Side-chain replacements in a minibinder for a Pseudidiomarina N-acetyltransferase

The target, an N-acetyltransferase from Pseudidiomarina (possibly a single domain): MGLNSDLLTLKSDKIVLQKVSLNDVSFLLELLNDPDFITNIGDRGVRTKEQTQAYLEKGVLNQPDYLGLWAIRAADDGYPMGVISVLKRDFLEHIDLGYALLRNARGQGVARCAAFLMLSYLTGKKGVGIVDAIVNPNNQASINLLLKLNFVDIGYVLNPEHERLKLYRYLND

The starting binder, 68 residues long: MAYAFVAEKDGERDEDTAPFSVADLPVVEKGLRTYRRERAAGRNTPDFREGLASQLRIYRRLRAEAAQ

Predicted structure:
């Protein structure tokens, strides 16, 4: 009966969320090398499918419970649209939610839908009280989205690279 | 992967990333309650105070628009 690597699927009308697996290497390679991802999130240094697989095996696929990387997929045919991350970082007190979309999935409400679905799961079924988000201060579009998801501005934080990032907070009430 | 990120698409905006409108009043009101809870819990940095003030300005603008 120990079947649970399988996998919780969070569903809405338009999308589903599932933890990433090695079947996702091709789209993750594309996402990690998107110029906007590199500029706004960072360069992971992976350039081949083999390097992407190693990246996933080293630090992504071994995360417990809700932590890690979740593929955002179209509900109808399962095609990949991007990722939601749920991470606990050493420089933050609370877990944080992140998201990044493949270019063709942008501008369609996908990030809001995916973030709302994950927040509902975390704060509902998992009973998480606080979820943070960090965002580049220059990314007003992402800030507007966080505010519409009821995150509130709680200031700045420095990441380990000494970059000054905006810190937003969602409280489960 | 680590940050909240939505890239703008060629100058276009969608409703999810647009500034607040009157339809967003319930969301703005909930945000104010969250700011007040954080303040009651002791948060009072300058950045926090500016965020609360900004949310209040948005709320007042939208209330005025809704009254028209």
């Amino acid at each position: 009966m120990g079947l649970n690597s399988d996998l919780l699927t969070l569903k809405s009308d338009k999308i589903v969320l599932q933890k990433v697996s090695l079947n996702d290497v091709s789209f993750l390679l594309e996402l990690l090398n998107d110029p906007d991802f590199i500029t706004n999130i960072g360069d992971r240094g992976v350039r081949t499918k083999e390097q992407t697989q190693a990246y996933l095996e080293k630090g992504v696929l071994n995360q417990p419970d809700y932590l890690g990387l979740w593929a955002i997929r179209a509900a109808d045919d399962g095609y990949p649209m991007g990722v939601i991350s749920v991470l606990k970082r050493d420089f933050l007190e609370h877990i944080d939610l992140g998201y990044a979309l493949l270019r063709n999935a942008r501008g369609q409400g996908v990030a809001r839908c995916a973030a709302f679905l994950m927040l509902s799961y975390l704060t509902g079924k998992k009973g998480v009280g606080i979820v943070d988000a960090i965002v580049n201060p220059n990314n007003q579009a992402s800030i507007n989205l966080l505010l519409k998801l009821n995150f509130v501005d709680i200031g700045y934080v420095l990441n380990p690279e000494h970059e000054r990032l905006k810190l937003y907070r969602y409280l489960n009430d | 992967m680590a940050y909240a990120f939505v890239a703008e698409k060629d100058g276009e905006r969608d409703e999810d990333t647009a500034p607040f409108s009157v339809a967003d009043l319930p969301v703005v009101e909930k945000g104010l309650r969250t700011y007040r809870r954080e303040r009651a819990a002791g948060r009072n940095t300058p950045d926090f105070r500016e965020g609360l003030a900004s949310q209040l300005r948005i709320y007042r603008r939208l209330r005025a628009e809704a009254a028209q």

The binder's long N-terminal loop runs past target Tyr99 and Ile134, pairing backbone with both, then follows the helix carrying Ala141, Asn144 and Lys148. Its two helices meet the target's strands around Val152, Ile154 and Leu171. All structures and binding effects here are computed, not measured.

Each candidate is built on the running best, initially the starting binder, and compared with it. Replacements carry forward only where stated.

1. For methionine 1 to valine, proline 19 to asparagine and tyrosine 35 to glutamate, predicted binding is weaker than the running best's. No reliable pose emerges, so the cause is unclear. Binder Met1 previously touched target Tyr55 and Leu69, while Tyr35, in the first helix, covered target Val152, a poor partner for a carboxylate.

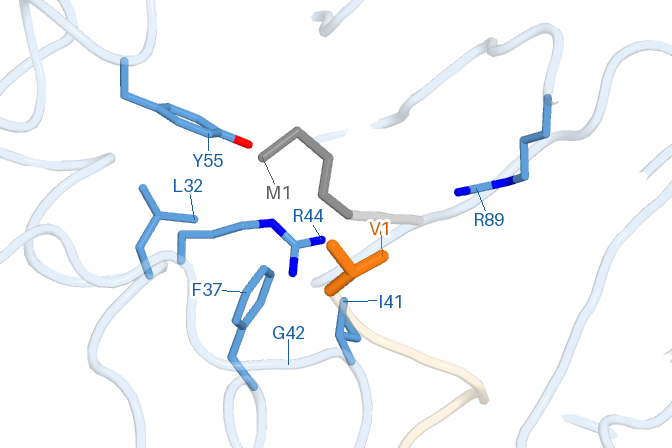
Methionine 1 to valine, laid onto the earlier pose near target Ile41, Tyr55 and Arg89, with the old side chain gray, the new one orange and target residues blue. Dashes in these pictures mark polar contacts in a single prediction; a bond that most other predictions lack is treated as absent in the text.

2. With threonine 17 to tyrosine and threonine 45 to asparagine, predicted binding strength grows greatly. Binder Tyr17 keeps the loop's contacts with target Ala141 and Asn144 and reaches hydrophobic Leu145. Binder Asn45 hydrogen-bonds to the backbone of target Ile154, which threonine only grazed. Either could contribute, and both carry forward.

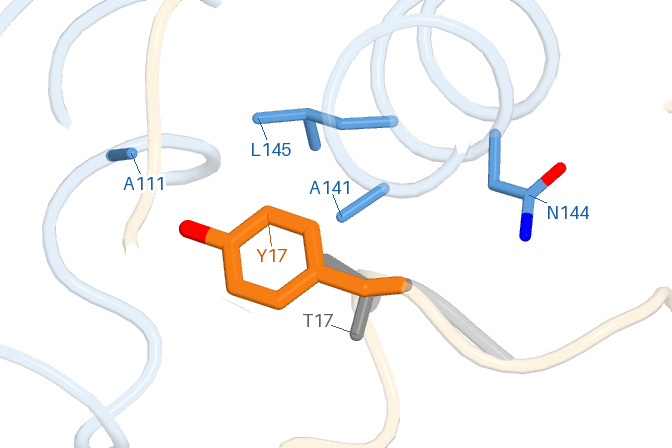
Threonine 17 to tyrosine, beside target Ala141, Asn144 and Leu145.

3. The computed outcome for glutamate 15 to aspartate, aspartate 16 to phenylalanine and lysine 30 to histidine is a large loss. The binder cannot be placed with confidence. Phenylalanine cannot reproduce its Asp16 salt bridge to target Arg112, a plausible cause, though the other replacements also alter residues touching target Lys148 and Asn150.

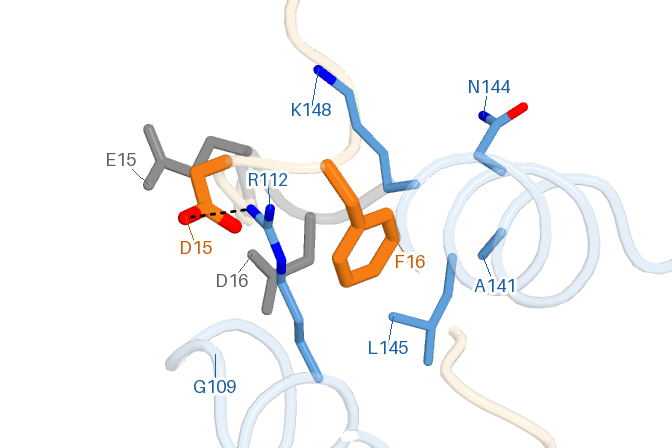
Aspartate 16 to phenylalanine and glutamate 15 to aspartate, near target Arg112 and Lys148.

4. For phenylalanine 5 to leucine, glutamate 8 to aspartate and tyrosine 17 to methionine, binding is expected to deteriorate. Binder Phe5 sat against target Asp36, Asn40, Ile41 and Ala100; the smaller leucine only skims the site and loses the backbone pairing with Tyr99. Binder Met17 preserves tyrosine's contacts and position 8 is peripheral, so suspicion falls on position 5.

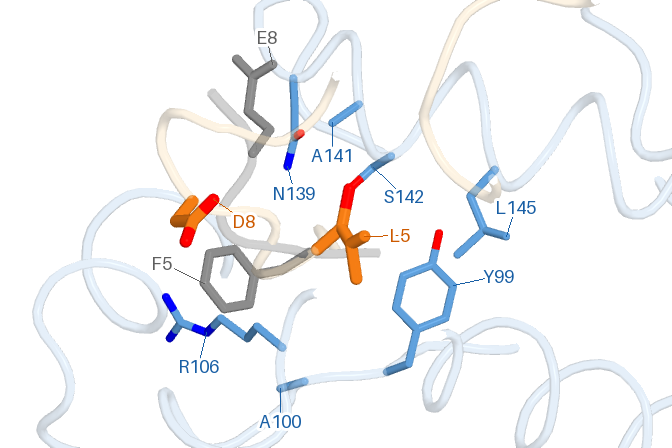
Phenylalanine 5 to leucine and glutamate 8 to aspartate, near target Tyr99, Ala100 and Arg106.

5. The candidate with tyrosine 17 to asparagine and alanine 18 to leucine is predicted to bind far less strongly. Binder Asn17 still touches target Ala141 but gives up Leu145 and the hydrogen bond to Asn144. Binder Leu18 merely keeps alanine's backbone bond to target Lys148. The loop may be less securely seated along this helix.

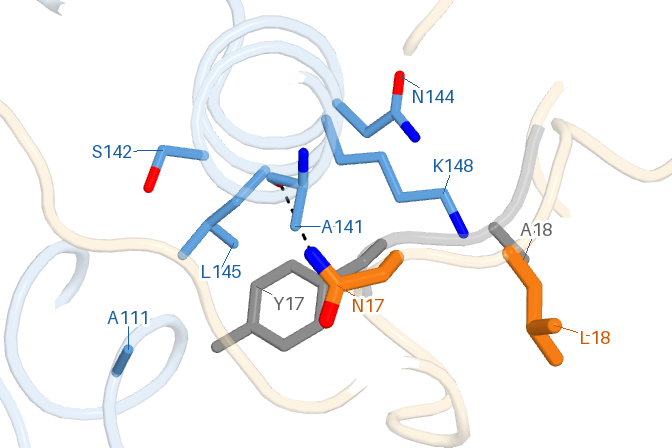
Tyrosine 17 to asparagine and alanine 18 to leucine, beside target Ala141, Asn144 and Lys148.

6. With aspartate 24 to arginine and lysine 30 to arginine, both in the first helix, modelled binding strength shrinks sharply. There is no dependable pose to inspect. Binder Asp24 formed a salt bridge with target Lys148, so reversing its charge could turn attraction into repulsion, although Arg30 may share responsibility.

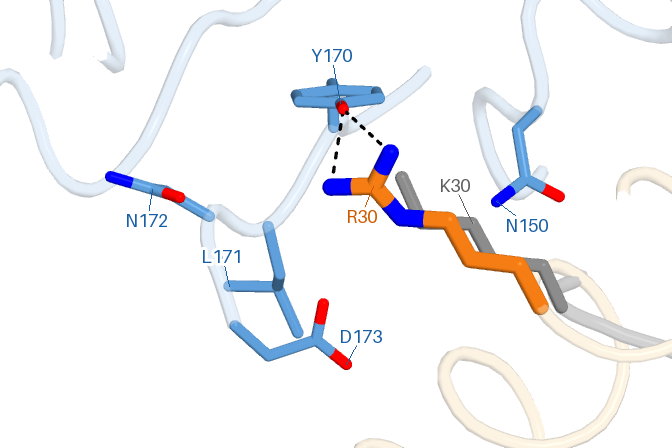
Lysine 30 to arginine, near target Asn150 and Asp173.

7. The predicted outcome for tyrosine 35 to leucine is a loss. Leucine still covers target Val152 but has no hydroxyl to bond with the Asp153 backbone. Binder Glu38 and Asn45 also lose hold of target Ile154, suggesting that tyrosine helps position its neighbours.

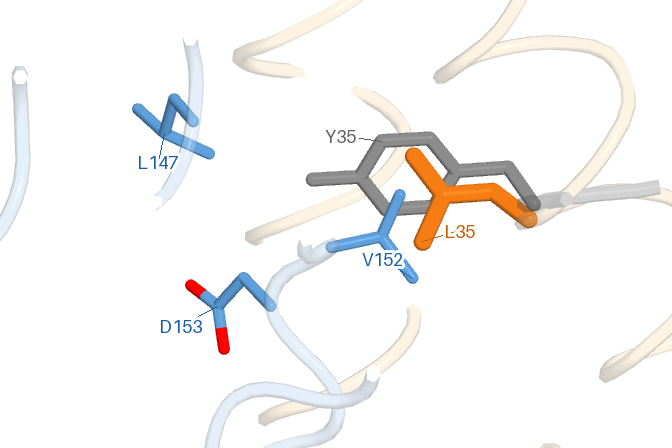
Tyrosine 35 to leucine, against target Val152 and Asp153.

8. For phenylalanine 20 to leucine, binding is expected to improve. This loop residue keeps target Leu147 and Lys148 and adds Asn144, to which binder Ala18 now makes a backbone hydrogen bond. The smaller hydrophobic side chain apparently lets the loop settle against the helix. Leu20 carries forward.

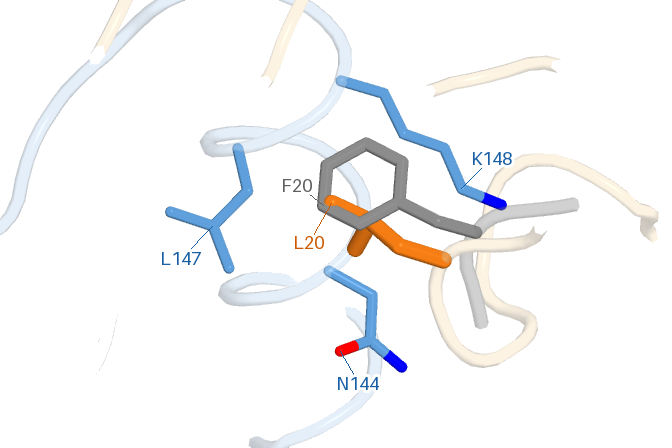
Phenylalanine 20 to leucine, against target Asn144, Leu147 and Lys148.

9. The candidate with glutamate 8 to aspartate, tyrosine 17 to threonine and glutamine 55 to histidine is predicted to bind more strongly. Restoring binder Thr17 sacrifices target Leu145 but keeps Ala141 and Asn144, so the ring is dispensable here. Binder Asp8 leaves target Arg106 and, like His55 in the second helix, makes only glancing contact. These contacts do not explain the gain. All three carry forward.

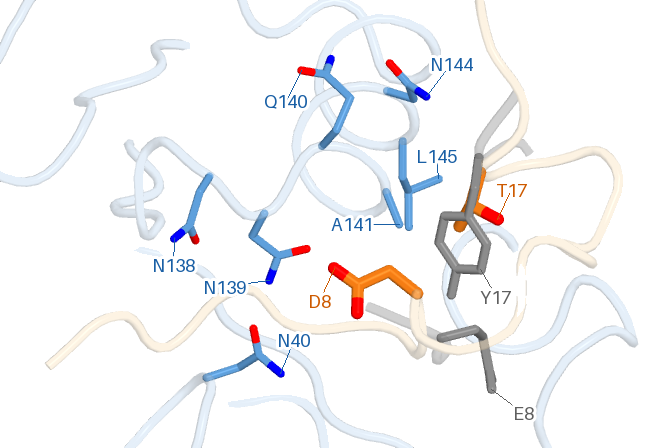
Tyrosine 17 to threonine and glutamate 8 to aspartate, near target Ala141, Asn144 and Leu145.

10. With glutamate 38 to glutamine, computed binding strength shrinks. In the running best, this first-helix glutamate forms a salt bridge with target Arg169. The similarly sized but neutral glutamine only rests against Arg169 and Leu171, which points to the charge as what matters.

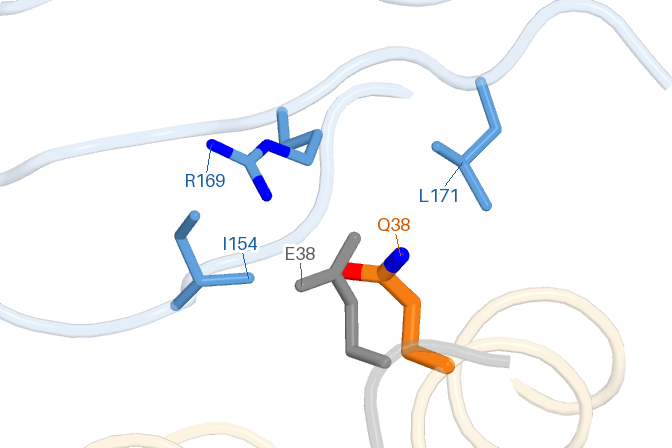
Glutamate 38 to glutamine, near target Arg169 and Leu171.

11. The modelled outcome for arginine 13 to glutamine and tyrosine 35 to tryptophan is a loss. Binder position 13 has no lasting target contact either way. Tryptophan lies against target Val152 and Asp153 but, like leucine, misses the backbone hydrogen bond, so bulk seems no substitute for the hydroxyl.

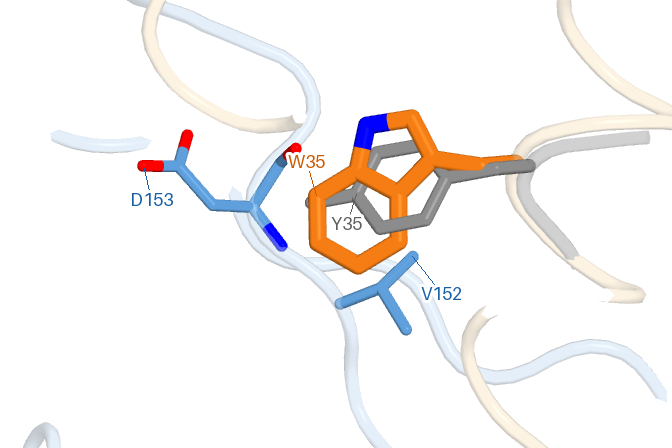
Tyrosine 35 to tryptophan, against target Val152 and Asp153.

12. For aspartate 24 to glycine and arginine 43 to tyrosine, binding is expected to deteriorate badly. Binder Tyr43, between the helices, trades contact with target Ile154 and a charge clash with Arg169 for a hydrogen bond to that arginine. Binder Gly24 loses target Lys148 and may loosen the first helix, while Ala18 and Leu20 both release target Asn144.

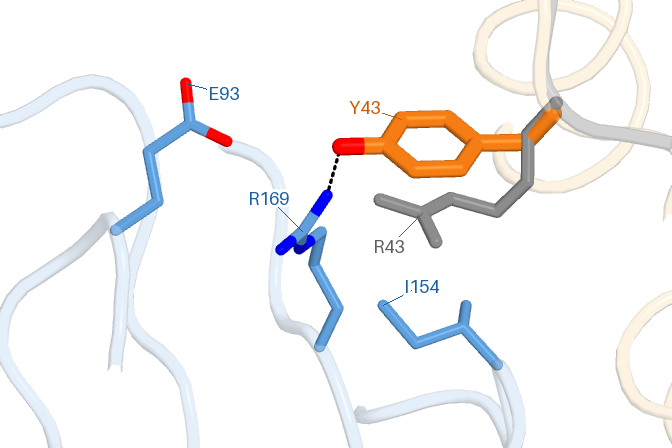
Arginine 43 to tyrosine, near target Ile154 and Arg169.

13. The candidate with alanine 18 to glutamate, glutamate 38 to glutamine and phenylalanine 48 to tyrosine is predicted to bind less strongly. Binder Gln38 again forfeits the bridge to target Arg169, which alone was costly. Binder Glu18 loses its backbone bond to target Asn144, while Tyr48 covers target Ile154 as phenylalanine did.

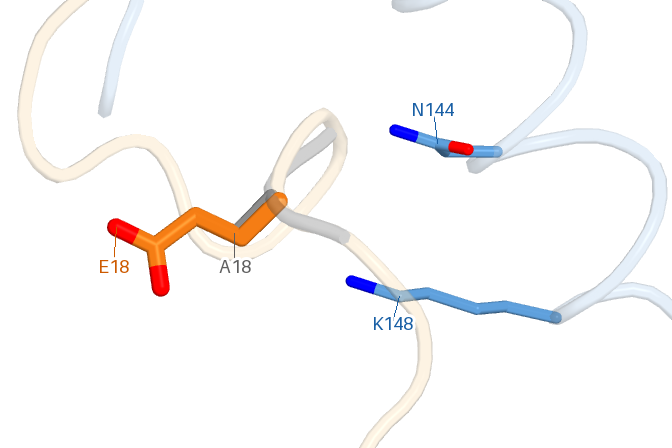
Alanine 18 to glutamate, beside target Asn144 and Lys148.

14. With valine 27 to glutamate and aspartate 47 to glutamate, predicted binding strength falls steeply. Binder Glu47, in the second helix, keeps target Tyr156 and the Arg164 salt bridge but leaves Gly155. Binder Glu27 loses target Asn150 without bridging to Lys148, and Ala18 again releases target Asn144. A compact nonpolar residue may suit position 27 better.

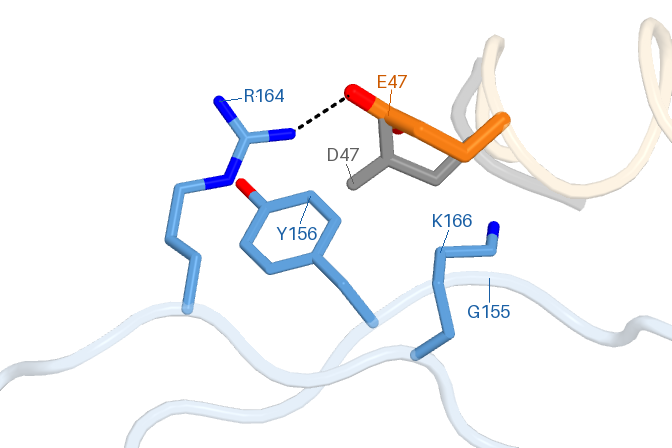
Aspartate 47 to glutamate, near target Gly155, Tyr156 and Arg164.

15. The computed outcome for phenylalanine 5 to leucine, aspartate 14 to glutamine and glutamate 15 to phenylalanine is a loss. The pose shifts: binder Leu5 moves toward target Gly98 and Leu146, and positions 4 and 5 lose their backbone pairing with target Ile134 and Tyr99. Binder Gln14 leaves target Gly107, and Phe15 swaps its bond to target Lys148 for contact with Gly107 and Gln108.

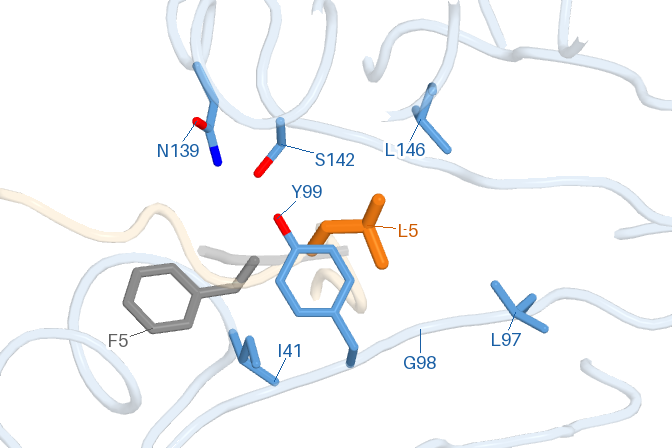
Phenylalanine 5 to leucine, near target Gly98, Tyr99 and Leu146.

16. For tyrosine 3 to phenylalanine, aspartate 14 to proline and arginine 43 to tryptophan, binding is expected to worsen greatly. Lacking the hydroxyl, binder Phe3 loses the hydrogen bond to target Arg44 and moves toward Phe37 and Leu69. Binder Ala4 takes over the pairing with target Tyr99, suggesting a slipped register. Binder Pro14 leaves target Gly107, and Trp43 only brushes target Ile154.

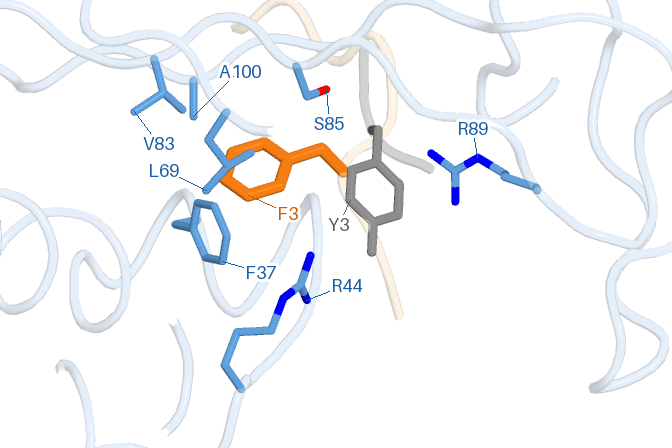
Tyrosine 3 to phenylalanine, near target Phe37, Arg44 and Leu69.

17. The candidate with alanine 4 to leucine, phenylalanine 5 to tyrosine and glutamate 15 to leucine is predicted to bind about as strongly as the running best. Binder Leu4 and Tyr5 lose the pairing with target Ile134 and Tyr99, and Asp16 its bridge to target Arg112. New hydrogen bonds from binder Leu15 and Asp16 to the backbone of target Gly107, Gly109 and Val110 may compensate.

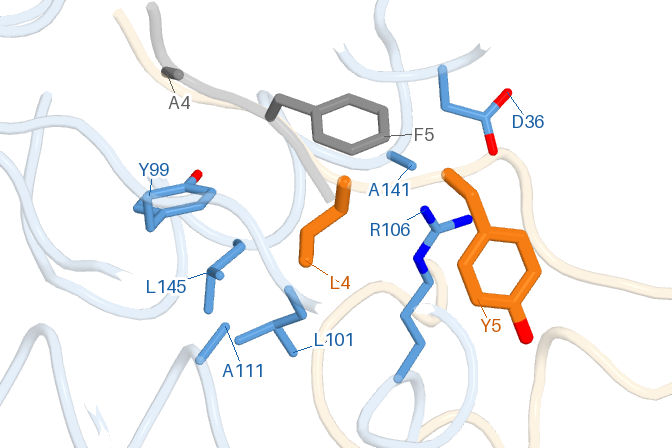
Phenylalanine 5 to tyrosine and alanine 4 to leucine, with the old binder laid onto the new pose, near target Asp36, Tyr99 and Arg106.

18. With serine 54 to arginine, modelled binding strength is essentially unchanged. Serine, in the second helix, had no lasting target contact. Arginine reaches a salt bridge with target Asp153 but also approaches positively charged Lys166, and the two effects may cancel.

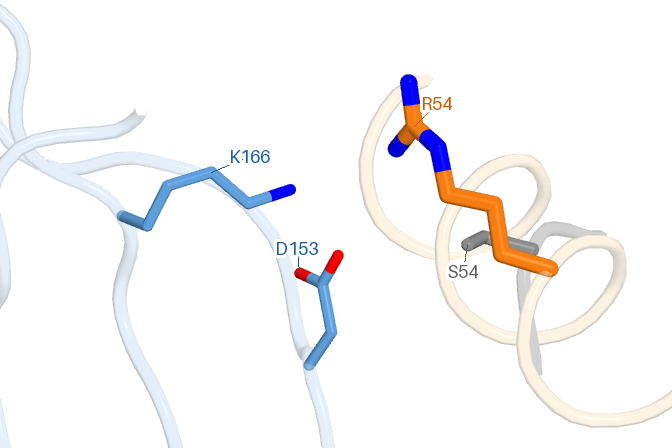
Serine 54 to arginine, near target Asp153 and Lys166.

The overall best is candidate 9, with a confidently modelled interface and far stronger predicted binding than the start. It differs by Asp8, Leu20, Asn45 and His55, though Asn45's hydrogen bond is no longer among its contacts.

Its sequence: MAYAFVADKDGERDEDTAPLSVADLPVVEKGLRTYRRERAAGRNNPDFREGLASHLRIYRRLRAEAAQ

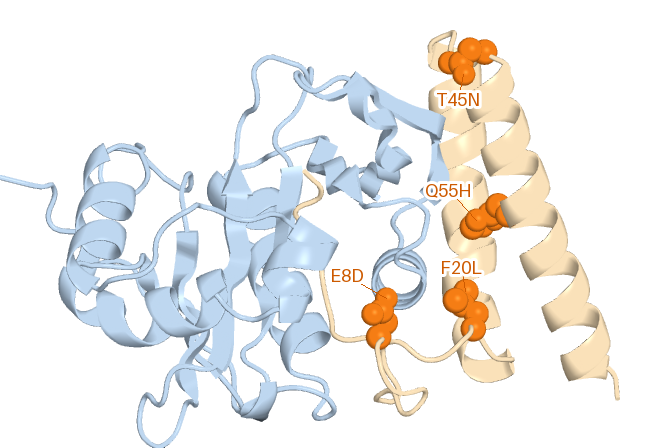
The whole final complex, target pale blue and binder pale orange, with side chains that differ from the start as orange spheres.

For this target, the predictions favor a loop that pairs backbone with target Tyr99 and Ile134, using binder Tyr3, a small residue at 4 and an aromatic ring at 5, although one alternative arrangement does about as well. They also favor close backbone contact with target Asn144 and Lys148, supported by binder Thr17 or Tyr17, Ala18, and leucine rather than phenylalanine at 20. In the first helix, they favor Tyr35 for its bond to the target Asp153 backbone, and an acid at 38 facing target Arg169.

Evidence for binder Asp16, Asp24 and Val27 is softer, since each changed only alongside other residues. The predictions argue against leucine or tryptophan at 35 and glutamine at 38 and, less directly, against leucine at 5, asparagine at 17, and arginine or glycine at 24. A new salt bridge beside a like charge, as at 54, brings no predicted benefit.